The binder covered a largely helical surface of an IclR-type helix-turn-helix domain protein from a Candidatus Bathyarchaeota archaeon, where aromatic and aliphatic side chains lay among several lysines. The starting design, a 91-residue minibinder, met this surface with its second and third helices.

Target sequence: MVEWEQALEDISPTTSQFKVLVYLSFKGATQPTDISEQTGIPAGTVRPALRTLLEKGYVKQNEDSSYYSLIPFTEIVSHLYSVVKK

Starting binder: SNNLSKEEKEELRKEVEKYEKFAEREFEKIARKIEEVGGEKRRIAREPLRLSRELVRFILKTAKERASVKLFKLAKELLENFKIAFYAFLQ

Computed backbone of the complex, before any changes:
Amino acid sequence: MVEWEQALEDISPTTSQFKVLVYLSFKGATQPTDISEQTGIPAGTVRPALRTLLEKGYVKQNEDSSYYSLIPFTEIVSHLYSVVKK
Amino acid sequence: SNNLSKEEKEELRKEVEKYEKFAEREFEKIARKIEEVGGEKRRIAREPLRLSRELVRFILKTAKERASVKLFKLAKELLENFKIAFYAFLQ
């Protein structure tokens, strides 16, 4: 089991990687073009963000190229509380 | 940093208080949409809505207590991100 509270400390809440992760944790498996359309984040920003999240082990890619979060929305919220309390 | 004057801190607190009311209105709009859509989407969205709302309230309260521009900016970005996620999910 991954220690979610510590796993997210390497991503700032203001980055596109974090925004994409939050979106996926709530929405579920989503294609990169759909992520871009729904969030308004340019595709040229979404794709590198997904690669970074994949490399960090925070998301996984399905065979149909959709991505989904391995971190539950509740754990992202818990992490944000810890950021604020610091 | 903490380089705001006493007057600037008080103005920030007033702005946060106005935003607290705005944020509650935005969450109420999402809540009404969730109930309007109903069904499985309502079942899935209720807990995320509760958590998001409580988190934004907490951050805004803390921003007000500390007169923190940084926390105020975080709360505003989070509200906007949550709004995007909810409305996309509820379509």

All structures were computer models, and binding effects were predicted from them rather than measured. Each variant carried mutations in the binder and was compared with the parent sequence, the best design up to that point.

## Variant 1

Proline 48 to valine, leucine 55 to tyrosine and isoleucine 84 to alanine altered residues that had touched, respectively, target Phe26 and Phe73; Val77, Leu80 and Tyr81; and Thr39. Together they made the binder far less sticky in the prediction. No reliable binding arrangement emerged, leaving the cause unresolved.

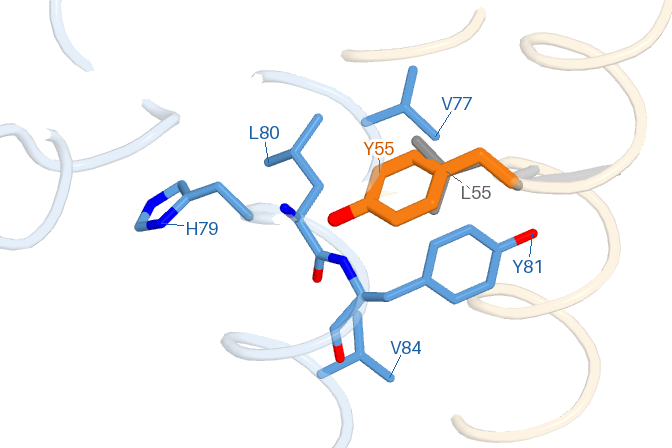
Leucine 55 to tyrosine, laid onto the parent's pose near target Val77, Leu80 and Tyr81, with the old side chain gray, the new one orange and target residues blue. Throughout, dashed lines are the polar contacts of just the one model drawn; some don't hold up in repeat predictions, and the text doesn't count them.

## Variant 2

Phenylalanine 58 to leucine replaced a ring lying against target Tyr81, Val84 and Lys85, and asparagine 81 to valine changed a neighbor of target Lys19. Against the parent, this variant ranked lower for predicted binding. Binder Val81 added target Val22, but the smaller Leu58 no longer reached target Lys85, possibly the costlier change.

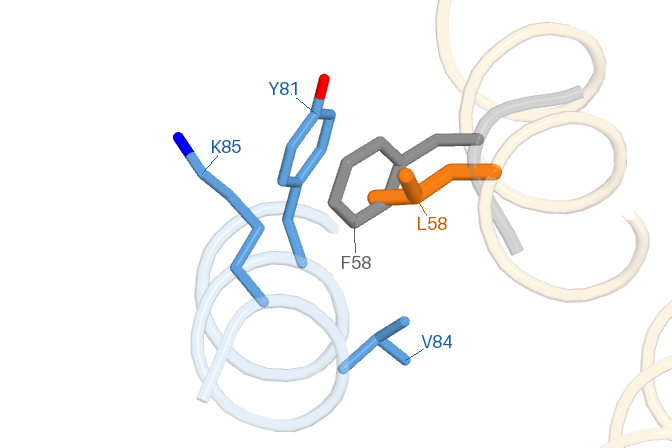
Phenylalanine 58 to leucine, with target Tyr81, Val84 and Lys85.

## Variant 3

Leucine 55 to tryptophan enlarged the side chain against target Val77, Leu80 and Tyr81, while glutamate 77 to proline replaced one grazing target Thr14 and Lys19. Introducing both greatly decreased predicted affinity. The complex could not be modelled convincingly; the bulky indole may have crowded the interface, or proline disturbed the third helix.

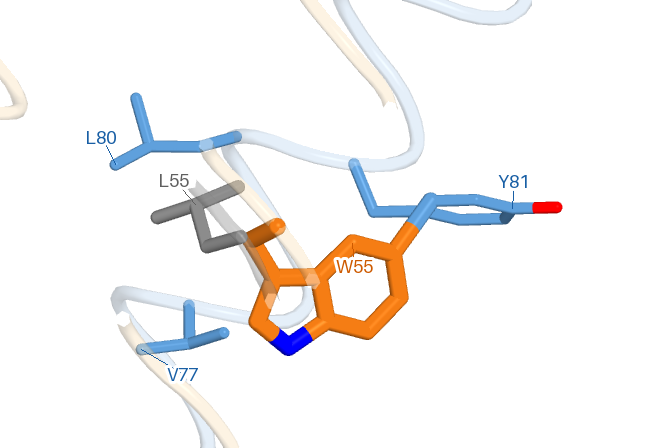
Leucine 55 to tryptophan, with target Val77, Leu80 and Tyr81.

## Variant 4

Phenylalanine 58 to valine shortened the residue spanning target Tyr81, Val84 and Lys85, and glutamate 77 to tyrosine put a ring where contact with target Thr14 and Lys19 had been faint. Computed affinity stood below the parent's. Binder Tyr77 gained packing and hydrogen bonds to the backbone of target Pro13 and Thr15. However, binder Val58 kept only target Tyr81, and binder Thr62, Arg66 and Leu71 all left target Val84, losses that probably outweighed the gain.

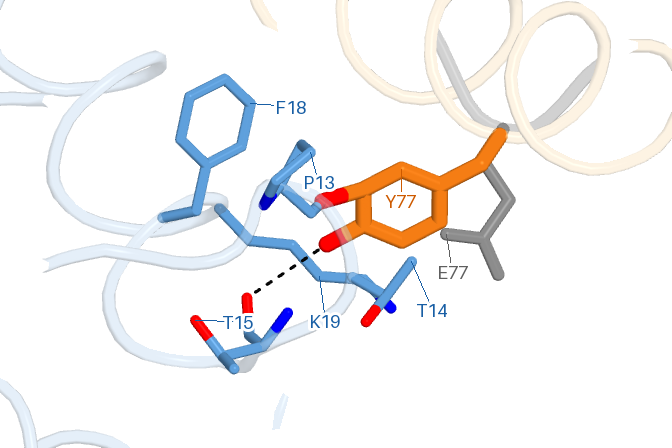
Glutamate 77 to tyrosine, with target Pro13, Thr14, Thr15 and Lys19.

## Variant 5

Arginine 66 to lysine replaced a hydrogen-bond donor to the backbone of target Val84, and alanine 85 to lysine lengthened a residue resting on target Phe26. Relative to the parent, expected affinity was sharply lowered. No dependable pose was found, perhaps because a long, charged side chain could not occupy alanine's close-packed place.

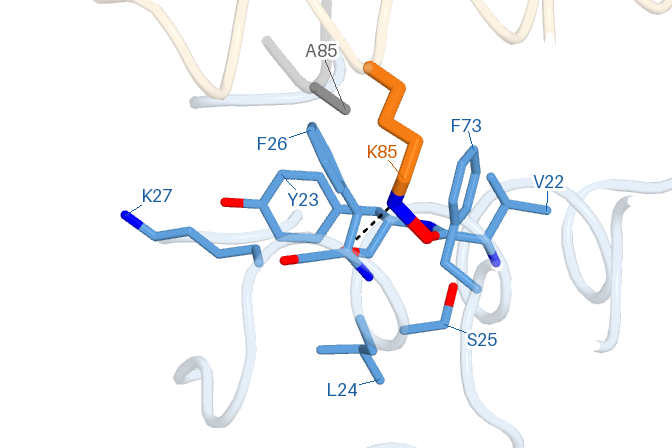
Alanine 85 to lysine, with target Val22, Tyr23, Phe26 and Lys27.

## Variant 6

Isoleucine 59 to valine and arginine 66 to leucine both concerned target Val84, which isoleucine had touched and arginine had hydrogen-bonded. The pair rendered the binder less sticky in the model. Binder Val59 kept its contact, whereas Leu66 had no lasting partner. Thinner coverage of target Val84 was a plausible cause.

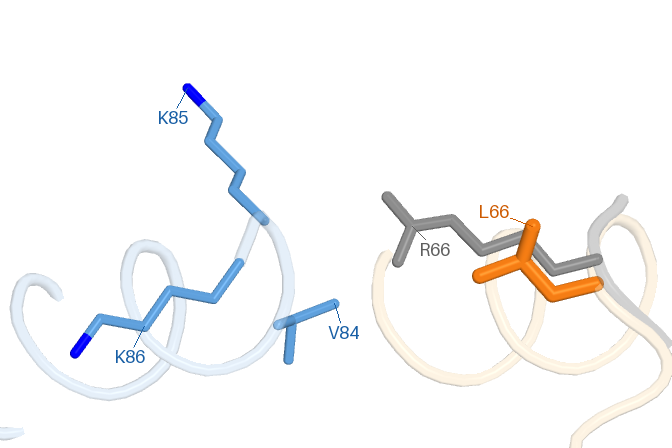
Arginine 66 to leucine, with target Val84, Lys85 and Lys86.

## Variant 7

Phenylalanine 58 to leucine returned at the site formed by target Tyr81, Val84 and Lys85, joined by leucine 74 to glutamine beside target Pro13 and alanine 85 to tyrosine against target Phe26. The variant ranked far below the parent for predicted binding. Its placement was uncertain; since binder Leu58 had allowed a pose before, crowding at position 85 was one suspect.

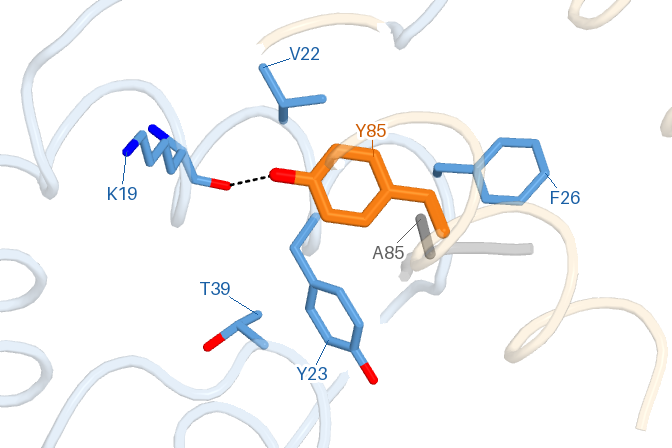
Alanine 85 to tyrosine, with target Val22, Tyr23 and Phe26.

## Variant 8

Arginine 66 to lysine again replaced the donor to target Val84, now alongside tyrosine 87 to leucine, at a position without stable target contact. These mutations left predicted affinity about unchanged, and the parent was retained. Binder Lys66 only brushed target Val84 and Lys86, and Leu87 stayed unengaged. The hydrogen bond thus seemed dispensable, pointing to alanine 85 to lysine as the likelier problem in variant 5.

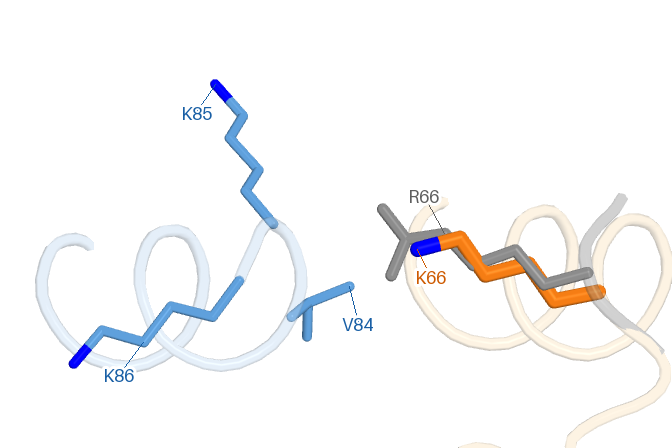
Arginine 66 to lysine, with target Val84, Lys85 and Lys86.

## Variant 9

Leucine 51 to proline, phenylalanine 58 to valine and phenylalanine 86 to tryptophan changed the partners of, respectively, target Thr74; Tyr81, Val84 and Lys85; and Phe26. Modelled affinity stood far below the parent's. Binder Trp86 added target Phe73, but Pro51 merely skimmed target Val77 and may have strained the second helix. As in variant 4, valine at 58 coincided with binder Thr62, Arg66 and Leu71 losing target Val84.

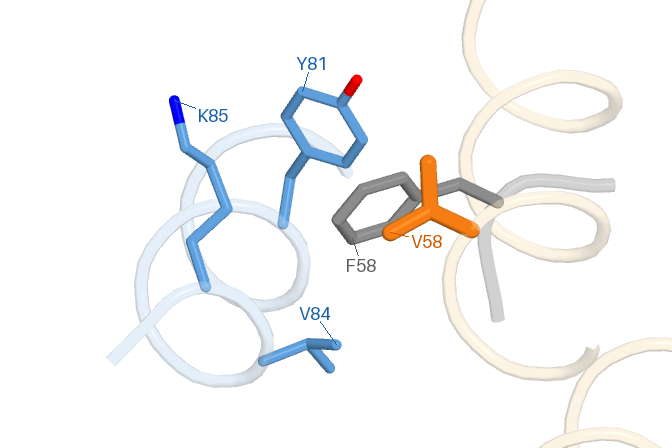
Phenylalanine 58 to valine, with target Tyr81, Val84 and Lys85.

## Variant 10

Glutamate 54 to tryptophan enlarged a residue just reaching target Tyr81, while leucine 74 to alanine and phenylalanine 86 to lysine replaced partners of target Pro13 and Phe26. Predicted affinity was greatly lowered. No trustworthy complex resulted, though putting a charge against the target's aromatic ring may have contributed.

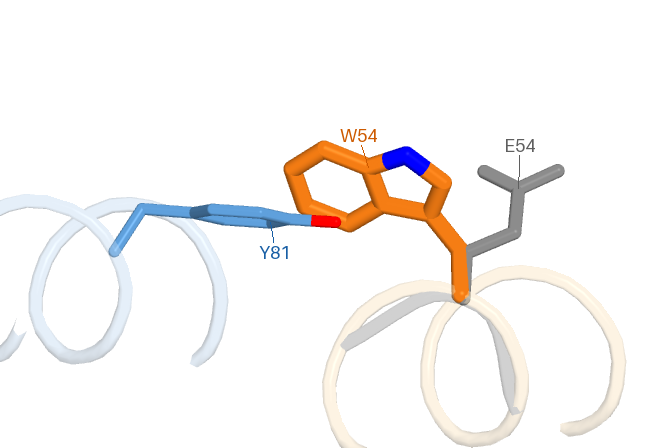
Glutamate 54 to tryptophan, laid onto the parent's pose beside target Tyr81.

## Variant 11

Phenylalanine 58 to isoleucine and threonine 62 to valine altered two residues touching target Val84, the first also reaching target Tyr81 and Lys85. The binder was predicted to be much less sticky. It had no well-defined pose, consistent with branched aliphatic side chains being poor substitutes for the broad ring at 58, although the mutation at 62 could have shared the blame.

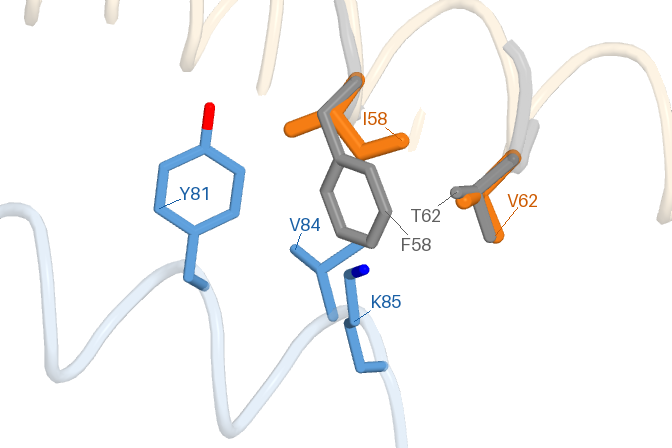
Phenylalanine 58 to isoleucine and threonine 62 to valine, with target Tyr81, Val84 and Lys85.

## Variant 12

Lysine 29 to glutamate changed a first-helix residue without lasting target contact, and leucine 71 to aspartate replaced one lying against target Val84. This variant ranked higher for predicted binding and became the parent sequence. Binder Glu29 stayed unengaged, Asp71 hardly met target Val84, and Glu77 now rested on target Thr14. These contacts explained little; added negative charge may have suited the target's lysines.

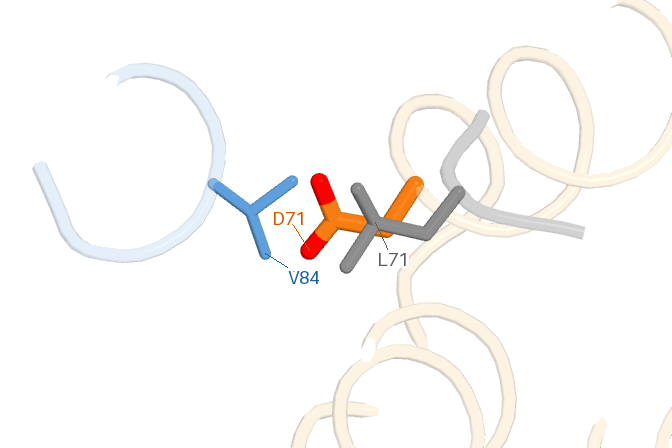
Leucine 71 to aspartate, with target Val84.

## Variant 13

Glutamate 47 to leucine changed a residue with no regular target partner. Proline 48 to alanine trimmed the contact with target Phe26 and Phe73, and leucine 55 to alanine that with target Val77, Leu80 and Tyr81. Introducing all three greatly decreased computed affinity. No credible pose remained, plausibly because two hydrophobic contacts had shrunk at once.

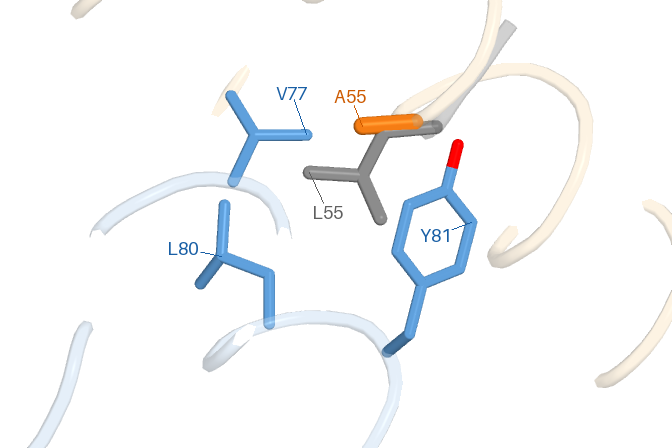
Leucine 55 to alanine, with target Val77, Leu80 and Tyr81.

## Variant 14

Proline 48 to glutamine, asparagine 81 to leucine and phenylalanine 89 to tyrosine replaced residues that had, respectively, pressed on target Phe26 and Phe73, touched Lys19 and Val22, and grazed Phe26 and Lys27. Predicted affinity stood above the parent's, and this variant became the new parent.

Binder Gln48 kept both aromatic partners and added a hydrogen bond to the backbone of target Phe26. Binder Leu81 offered a nonpolar surface to the same two neighbors, and Tyr89 settled against target Lys27. Binder Ile84 and Ala85 gained target Tyr23, while Leu74 and Glu77 loosened from the target's Pro13–Thr14 loop. Closer packing around the target's Phe26 helix probably helped, but no single mutation could be credited.

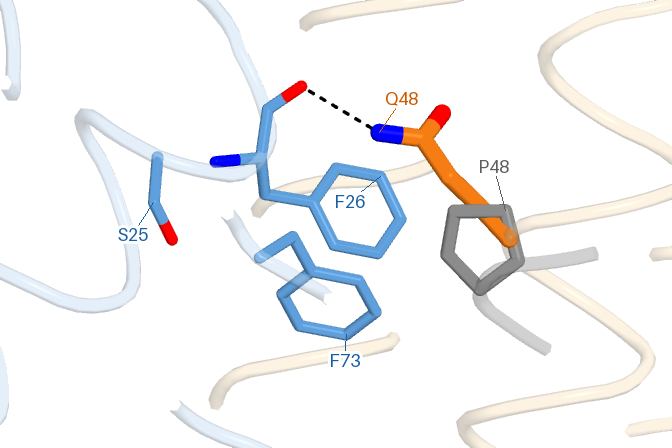
Proline 48 to glutamine, with target Ser25, Phe26 and Phe73.

## Variant 15

Leucine 74 to asparagine altered a residue now only skirting target Pro13 and Val84, and phenylalanine 86 to valine shrank a partner of target Phe26. Relative to the parent, expected affinity was lowered. Binder Asn74 brushed target Thr14; Val86 still met target Phe26, but presumably covered less of it than a ring had.

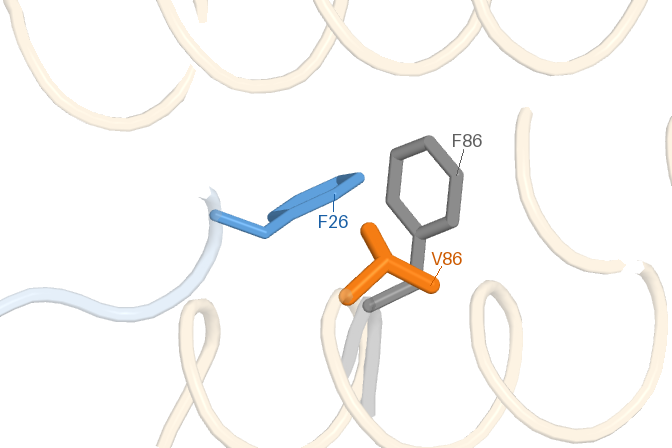
Phenylalanine 86 to valine, with target Phe26.

## Variant 16

Leucine 55 to lysine placed a charge against target Val77, Leu80 and Tyr81, and leucine 74 to glutamate placed another where target Pro13 and Val84 had been lightly touched. The pair made the binder far less sticky in the prediction. The model gave no secure arrangement, possibly reflecting the cost of burying lysine in a hydrophobic patch.

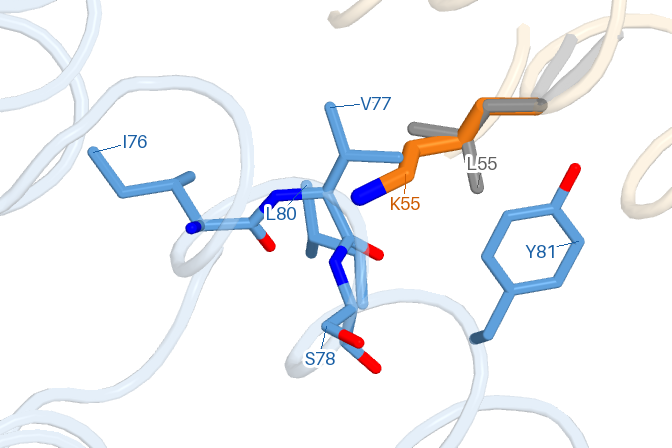
Leucine 55 to lysine, laid onto the parent's pose near target Val77, Leu80 and Tyr81.

## Variant 17

Leucine 55 to lysine was repeated against target Val77, Leu80 and Tyr81, this time with glutamate 77 to aspartate at the fringe of target Thr14 and Lys19. The variant ranked far lower for predicted binding. The binder shifted: its Lys55 hydrogen-bonded to the backbone of target Tyr81 but left Val77 and Leu80, and its Asp77 only grazed target Thr14. Binder Gln48 lost its hydrogen bond and, like Leu51, its hold on target Phe73. Every replacement at 55, whether larger, smaller or charged, had accompanied a steep predicted decline, suggesting a site fitted to leucine.

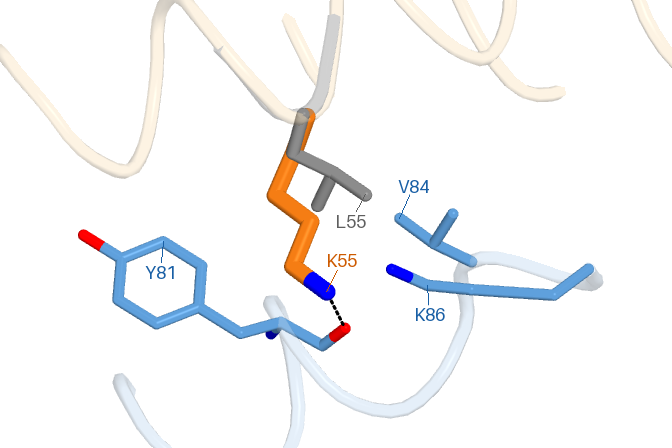
Leucine 55 to lysine, with the old binder laid onto the new pose near target Tyr81, Val84 and Lys86.

## Variant 18

Glutamate 54 to serine shortened a marginal neighbor of target Tyr81, leucine 78 to alanine trimmed a partner of target Leu80, and alanine 88 to glycine removed a methyl group set against target Tyr23, Lys27 and Gln38. Introducing them decreased modelled affinity. Binder Ser54 and the backbone of Leu55 gained hydrogen bonds to target Tyr81, but Ala78 lost contact and Gly88 retained little. The new bonds apparently did not repay the lost packing.

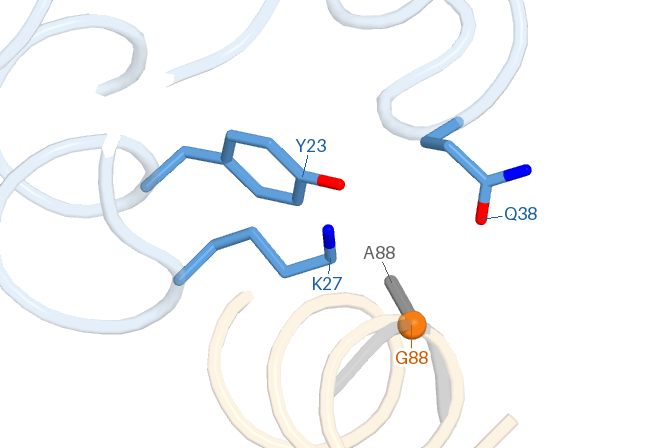
Alanine 88 to glycine, with target Tyr23, Lys27 and Gln38.

## What the predictions favored

The best design was variant 14, which ranked far above the start for predicted binding and had a confidently modelled interface. It carried lysine 29 to glutamate, proline 48 to glutamine, leucine 71 to aspartate, asparagine 81 to leucine and phenylalanine 89 to tyrosine.

Final binder: SNNLSKEEKEELRKEVEKYEKFAEREFEEIARKIEEVGGEKRRIAREQLRLSRELVRFILKTAKERASVKDFKLAKELLELFKIAFYAYLQ

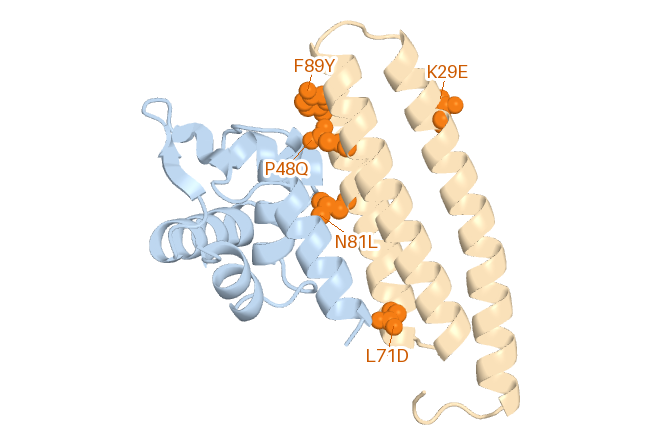
The final complex, with the target pale blue, the binder pale orange and side chains differing from the start as orange spheres.

The predictions favored close packing on two target patches, although mutations always came in groups and individual preferences were inferred. On the patch formed by target Val77, Leu80, Tyr81 and Val84, they favored leucine at binder positions 55 and 78 and phenylalanine at 58, supported by Ile59 and Thr62. Position 66 appeared to accept arginine or lysine.

Around target Val22, Tyr23, Phe26 and Phe73, they favored binder Phe82 and Phe86, small alanines at 85 and 88, and the combination of hydrogen-bonding Gln48, nonpolar Leu81 and aromatic Tyr89. Acidic residues at binder positions 29 and 71 were favored as a pair. The changes to avoid were replacing binder Leu55, shrinking Phe58 or Phe86, adding bulk or charge at 85, putting proline at 51 or 77, and trading hydrophobic packing for peripheral hydrogen bonds.